Client: The target is the outer membrane lipoprotein carrier protein LolA from a Flavobacteriaceae bacterium.

Target sequence: MNNNKIKSVLALFFIAIMGFSQSDQRARNLLDQVSEVYASFETMSMTFAYQLDNATEGISQKEEGTILVANDKYKLTIMGIQQLFDGTSIYTIDDLNEEVIVQDESSLDNPLNPLDIFEFHKEGYLLQWDIAQRVSGRDIRYVKLIPTQAESQSKYLLLGIDTASKHLYKIIDLGINGTDTTFTVQEFVSNTPIEPKTFVFDEDKYANYYIDRF

Starting nanobody: QVQLVESGGGLVQAGGSLRLSCAASGSFSITYSSGWYRQAPGKERELVAAINYNGNTDYADSVKGRFTISRDNAKNTVYLQMNSLKPEDTAVYYCNFAVLNIIGVFLRARLYWGKGTPVTVSS

The predicted pose of the binder on its target:
């Protein structure tokens, strides 16, 4: 067997790997730690601020919301909308229109995963170590996630991580069409009991709404 | 995906009226805002009117008092009532919807555009 052929194959393999931008290992390690921390929680609750900006369209709006997560279930509340996932069905409750939309998770084009943001870094992104920021006595590290697919809706994401706790502080999404969003965690509590009925659609409460089932 | 279907454009005499409609269909979580833009030949696209989720409206100065934006949330439809039309209102009119898509615990903003409906105002 020709040893030059083996060495040439190995050299081409390393050149091919080096020919693609590689993710920063510090960024990958940090986000792996974040993913592990969030996977360890039985429950989570947070309040957040959501900022929507599009300078071309003159949009600059701030909203606040809450999210509860337990056992792959969630309840999101923002802008007079509630969305809850009971493990099988997704209920989008719109108080303004007095309407409920019910969808099976399996029928969606994009399956919902309540922890999906904490797994993004594992595939489909190039990771970069970005700036640090000190916020109210916390050391925040930003990691940039640059999509590798051409049809992405984002130029990149910035994830701000509290380096002591490994908790998410902020998500900044820079959209390809000039729409930018900023999600900022205001309060975070883990592993407090959440009543199971929290994620169950209350038929009696919404009996007078129009219910569209898909 | 969200699909936008525009209707109601056409040819009208100066001083006349038209009503544009834009119906949104498809999977999305929250409509944050919707509106109408226009583009005349050789000009940049400009805002005509917008309405946000809580009913607040915004109008270009050139159409205030003549145009009214409204919506029917049950139909996911936004309307533009255009009264007292002038030749300067001649343009292709585009609707848009700014929506928030829920991706797990993450909200992503998306902006969808219609294909446009031409409006011609003859003198």
């Amino acid at each position: 067997m020709n040893n030059n052929k083996i060495k040439s194959v190995l050299a081409l393999f390393f050149i091919a790997i080096m020919g693609f931008s590689q993710s920063d290992q510090r960024a990958r390690n940090l986000l792996d730690q974040v993913s592990e921390v969030y996977a360890s929680f039985e429950t989570m609750s947070m309040t957040f601020a959501y900022q929507l900006d599009n300078a071309t369209e003159g949009i600059s709006q701030k909203e606040e919301g809450t999210i509860l997560v337990a056992n792959d279930k969630y309840k999101l509340t923002i802008m007079g909308i509630q969305q809850l996932f009971d493990g099988t069905s997704i209920y989008t409750i719109d108080d303004l229109n007095e309407e409920v939309i019910v969808q099976d998770e399996s029928s969606l084009d994009n399956p919902l995963n309540p922890l999906d943001i904490f797994e993004f870094h594992k595939e489909g992104y190039l990771l970069q170590w970005d700036i640090a920021q000190r916020v109210s006595g916390r050391d925040i590290r930003y990691v940039k996630l640059i999509p590798t697919q051409a049809e992405s809706q984002s130029k990149y994401l910035l994830l701000g991580i509290d380096t002591a706790s490994k908790h998410l502080y902020k998500i900044i999404d820079l959209g390809i069409n000039g729409t930018d969003t900023t999600f900022t965690v205001q309060e975070f509590v883990s592993n407090t009991p959440i009543e199971p009925k929290t994620f169950v659609f209350d038929e009696d409460k919404y009996a007078n709404y129009y219910i569209d089932r898909f | 995906q969200v699909q936008l279907v525009e209707s109601g454009g056409g040819l009208v005499q100066a001083g006349g009226s038209l009503r544009l409609s834009c119906a949104a269909s498809g999977s999305f979580s929250i409509t944050y805002s919707s509106g109408w833009y226009r583009q005349a030949p050789g000009k940049e696209r400009e805002l005509v009117a917008a309405i946000n989720y809580n009913g607040n409206t915004d109008y270009a100065d050139s159409v205030k008092g003549r145009f009214t934006i409204s919506r029917d949330n049950a139909k996911n439809t936004v309307y533009l009532q255009m009264n007292s039309l002038k030749p300067e209102d001649t343009a292709v009119y585009y609707c848009n919807f700014a929506v928030l898509n829920i991706i797990g615990v993450f909200l992503r903003a998306r902006l969808y555009w219609g294909k446009g409906t031409p409006v011609t105002v003859s003198s």

Consultant: All structures and binding outcomes here are computed predictions, not measurements.

Client: The first round is binder mutation Y53P. Y53 hydrogen-bonds to target E63 and rests against it and M79. Beneficial, detrimental or neutral?

Consultant: Neutral, as predicted, so the starting design remains the template. Proline only grazes target M79, suggesting the hydrogen bond is dispensable.

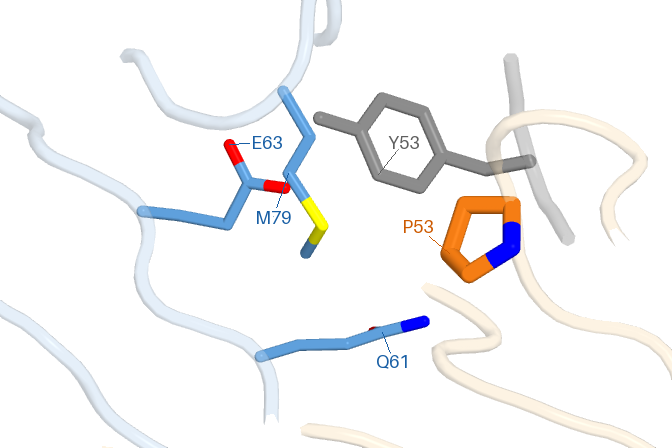
Y53P, with the old side chain gray, the new one orange, and target Q61, E63 and M79 blue. Here and below, any dashes link polar atoms that lie close in one sampled model; the text follows the consensus of the predictions, so the two can differ.

Client: Binder S33 brushes target I59. Is S33T an upgrade?

Consultant: No, more of a predicted sidegrade. Threonine finds no lasting contact, so its extra methyl probably adds little.

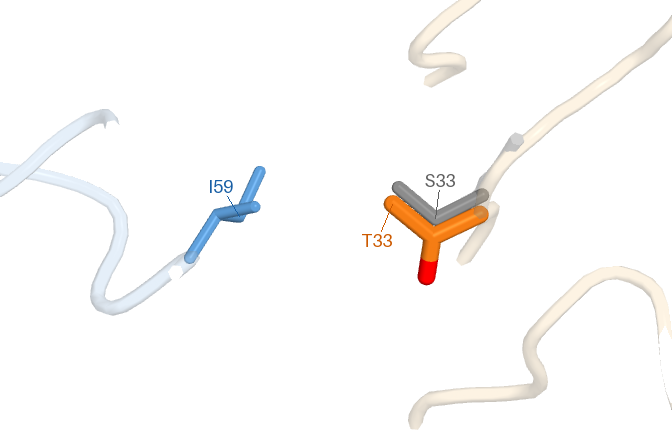
S33T beside target I59.

Client: Binder I102, in CDR3, lies against target L76 and Q83. Which way does I102Q shift predicted affinity?

Consultant: Neither way. Glutamine only skims target Y74, L76 and Q83, but binder F106 gains contact with target F183, perhaps compensating.

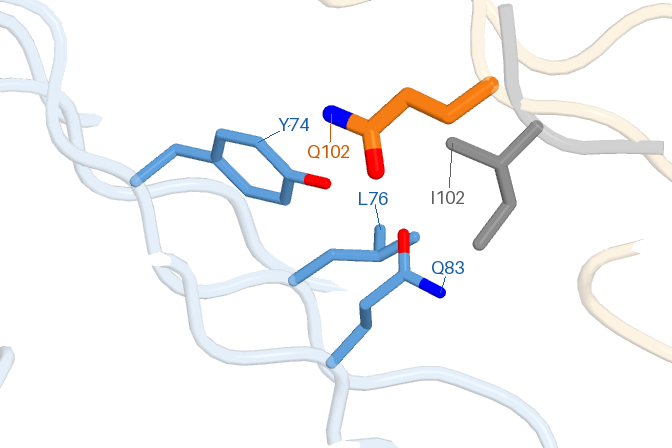
I102Q with target Y74, L76 and Q83.

Client: How would you label Y53F, which removes the hydroxyl from the tyrosine bonded to target E63?

Consultant: Neutral in the model. Phenylalanine still meets target E63 and M79, and again the hydrogen bond seems unnecessary.

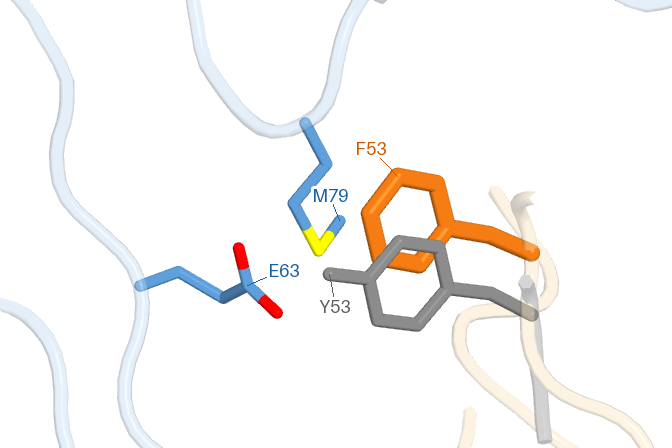
Y53F with target E63 and M79.

Client: Binder S29, in CDR1, lightly touches target Q83 and T92. Is S29M an upgrade?

Consultant: No, a predicted sidegrade. Methionine forms no stable contact, so its added length apparently goes unused.

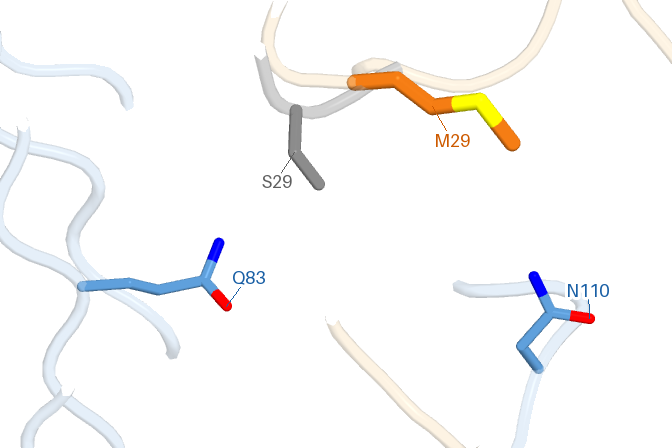
S29M near target Q83 and N110.

Client: Where does S29T, at that same loosely engaged serine, move predicted affinity?

Consultant: It likely stays unchanged. Threonine also finds no steady partner, suggesting a peripheral position.

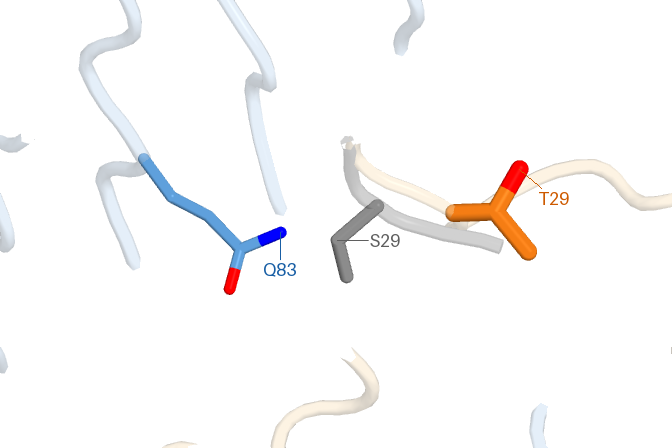
S29T near target Q83.

Client: Binder L111, in CDR3, leans on target E57. Choose a label for L111V.

Consultant: Neutral by prediction, leaving the template unmutated. Valine meets target T179 instead, apparently an even trade.

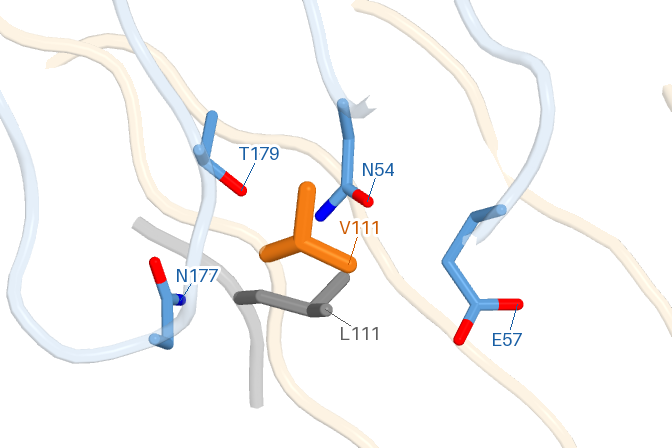
L111V with target E57 and T179.

Client: Binder Y32, in CDR1, contacts target L52, Q61 and M79, hydrogen-bonding to Q61. Is Y32I an upgrade?

Consultant: Yes, a predicted upgrade, and it joins the template. Isoleucine keeps only target M79, but the pose shifts: binder F28 reaches target L108, binder I103 meets target F120, and binder R45 forms a salt bridge with target E57. The smaller side chain may let the nanobody settle better.

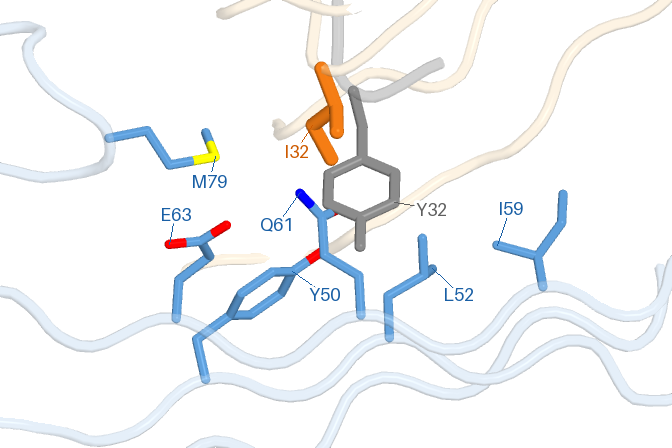
Y32I with target L52, Q61 and M79.

Client: Predict the direction for I102L, replacing the isoleucine against target L76 and Q83.

Consultant: Downward; modelled affinity drops, so I102 stays. Leucine touches target Y74 and L76, while binder L111 and W113 lose contact with target E57. Different branching may disturb the wider fit.

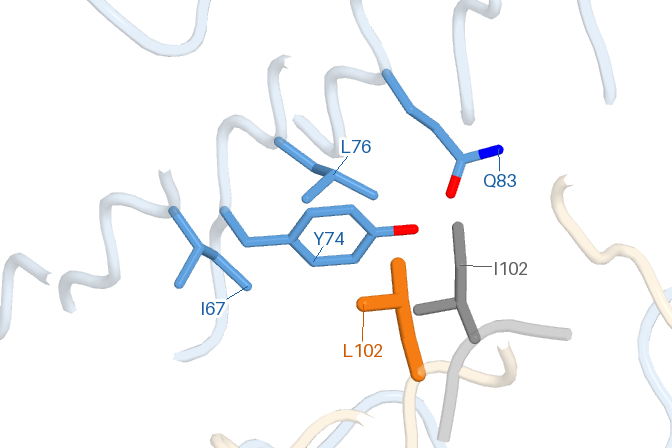
I102L with target Y74, L76 and Q83.

Client: Binder L107, in CDR3, nestles against target F48 and L76. Which label fits L107S?

Consultant: Detrimental in the prediction, so L107 stays. Serine merely brushes target Y50 and L76, and is probably too small and polar for this hydrophobic patch.

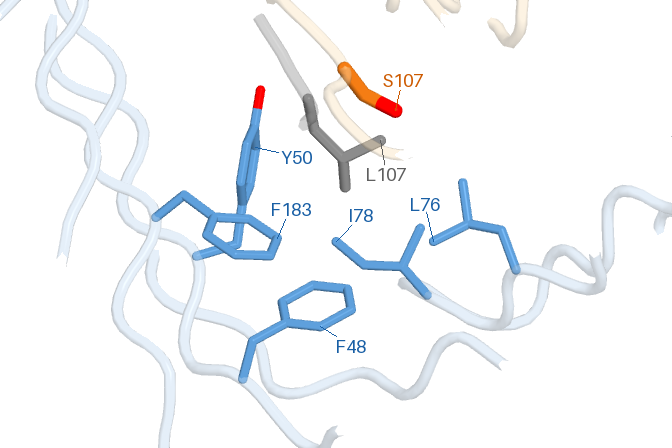
L107S with target F48, Y50 and L76.

Client: Binder F28, in CDR1, contacts target I90, Q103 and L108. Is F28D an upgrade?

Consultant: No, a predicted downgrade, and it is dropped. Aspartate scarcely reaches target Q103 and L108, and binder R45 loses its salt bridge. A short, charged group likely covers this partly nonpolar surface poorly.

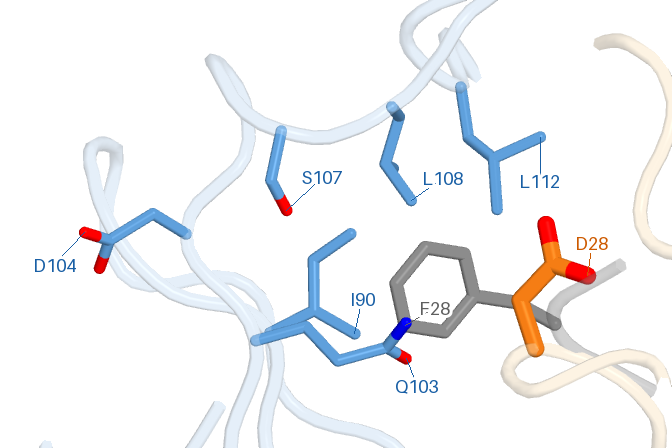
F28D with target I90, Q103 and L108.

Client: Binder L111 now rests on target E57 and I59. Which way does L111K shift predicted affinity?

Consultant: Sharply downward, so leucine stays. No reliable pose emerges, so contacts cannot explain the drop. Since valine is tolerated earlier, the position may prefer nonpolar residues despite the nearby glutamate.

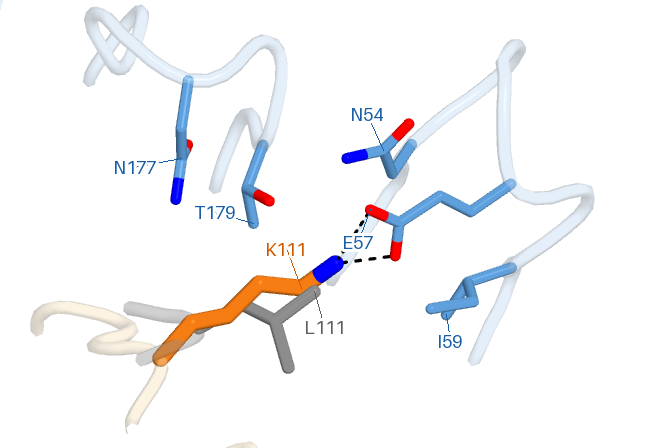
L111K with target E57 and I59.

Client: Binder A109, in CDR3, touches target Y50 and L52, and its backbone hydrogen-bonds to target T181. Your label for A109R?

Consultant: Detrimental, as modelled, so A109 stays. Arginine contacts target L52, T179 and T181 but loses Y50 and the backbone bond, while binder V105 leaves target I67 and P114. Its bulk may displace the loop.

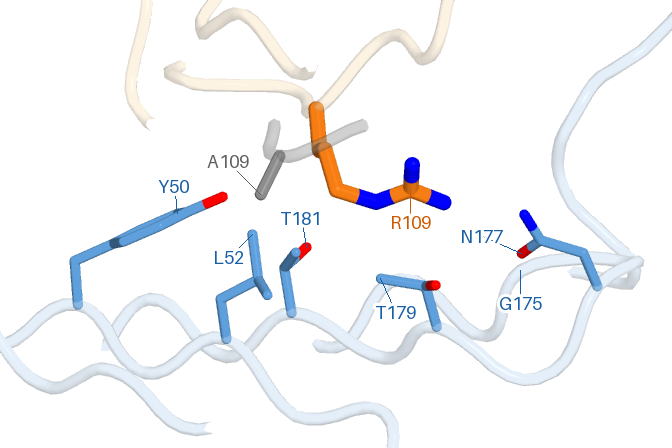
A109R with target Y50, L52, T179 and T181.

Client: Binder S33, in CDR1, has no lasting target contact in this template. Is S33I an upgrade?

Consultant: Yes, a large predicted upgrade, and it joins Y32I in the template. Isoleucine lies against target Q61 and the pose shifts. Binder I32 gains target L52 and Q61, and binder I30 regains target M79, though binder F28 and I103 lose contacts. Greater nonpolar reach may help seat CDR1, although the neutral threonine result comes from a different template.

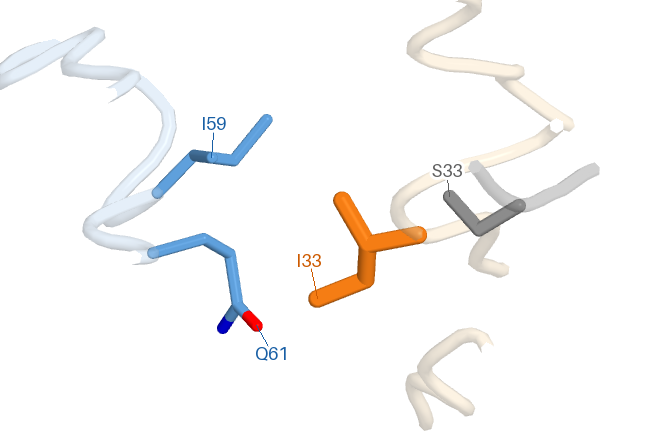
S33I with target I59 and Q61.

Client: Binder A109 now touches target Y50 and hydrogen-bonds to it through the backbone. Predict the direction for A109T.

Consultant: Steeply downward in expected affinity, so alanine stays. Threonine hydrogen-bonds to target Y50 and touches L52, but alanine's backbone bond and packing with Y50 disappear. Together with arginine, this suggests little room for anything larger.

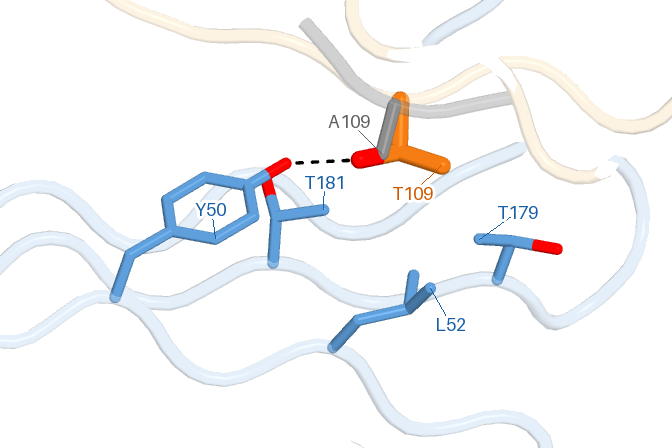
A109T with target Y50 and L52.

Client: Binder I102 now sits against target L76, I81 and Q83. Is I102S beneficial, detrimental or neutral?

Consultant: Strongly detrimental by prediction, and the template stands. Serine holds no steady contact, and binder I33, F106 and A109 each lose an interaction. Glutamine's earlier tolerance suggests that lost size matters more than added polarity.

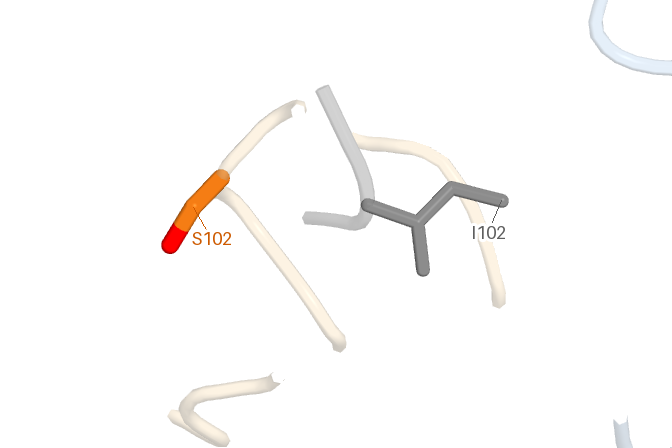
I102S, with the old binder laid onto the new pose.

Client: Binder Y53, in CDR2, still contacts target E63 and M79, hydrogen-bonding to E63. Is Y53W an upgrade?

Consultant: Yes, a predicted upgrade, and it enters the template. Tryptophan keeps the same partners and a hydrogen bond, so the contacts alone don't explain it. Its broader ring may cover them better.

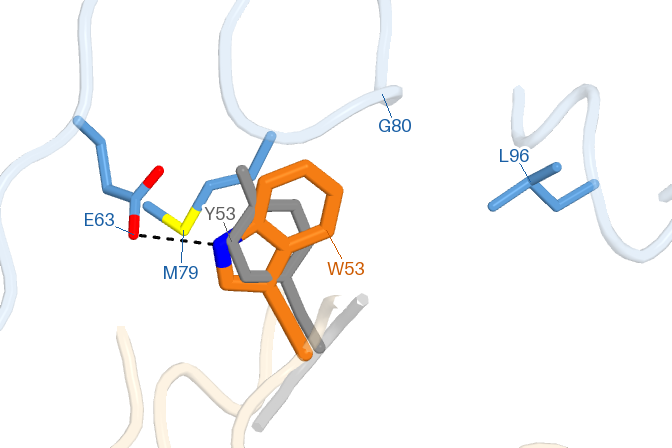
Y53W with target E63 and M79.

Client: Which design comes out best overall?

Consultant: The one carrying Y32I, S33I and Y53W, predicted to be far better than the start: QVQLVESGGGLVQAGGSLRLSCAASGSFSITIISGWYRQAPGKERELVAAINWNGNTDYADSVKGRFTISRDNAKNTVYLQMNSLKPEDTAVYYCNFAVLNIIGVFLRARLYWGKGTPVTVSS

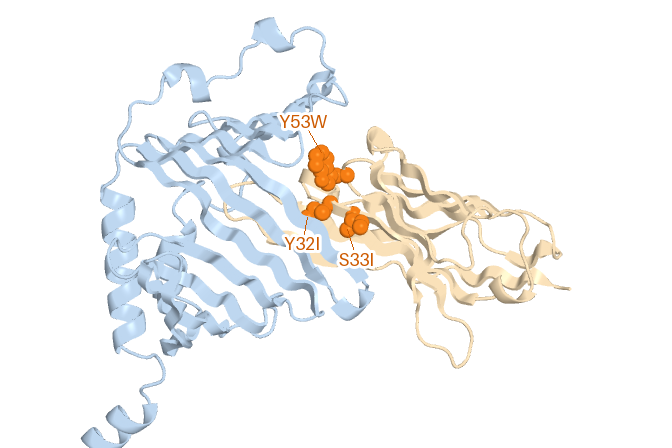
The final complex, with the target pale blue, the binder pale orange and side chains that differ from the start as orange spheres.

Client: What does this target want from a binder?

Consultant: The predictions favor a largely hydrophobic CDR3 against the target's nonpolar and aromatic residues. Binder I102 meets target L76 and I81, while binder L107 meets target F48, Y50 and F183. Binder V105 and F106 extend that surface, and a small A109 keeps the backbone close to target Y50.

They also favor isoleucines at binder positions 32 and 33, around target Q61, and tryptophan at 53, over target E63 and M79. Salt bridges link binder R45 to target E57 and binder R110 to target D173, though no round tests them directly.

They disfavor serine at binder positions 102 and 107, arginine or threonine at 109, and charge in the form of aspartate at 28 or lysine at 111. Shape seems to matter alongside hydrophobicity, since even leucine at 102 is predicted to fare worse than isoleucine.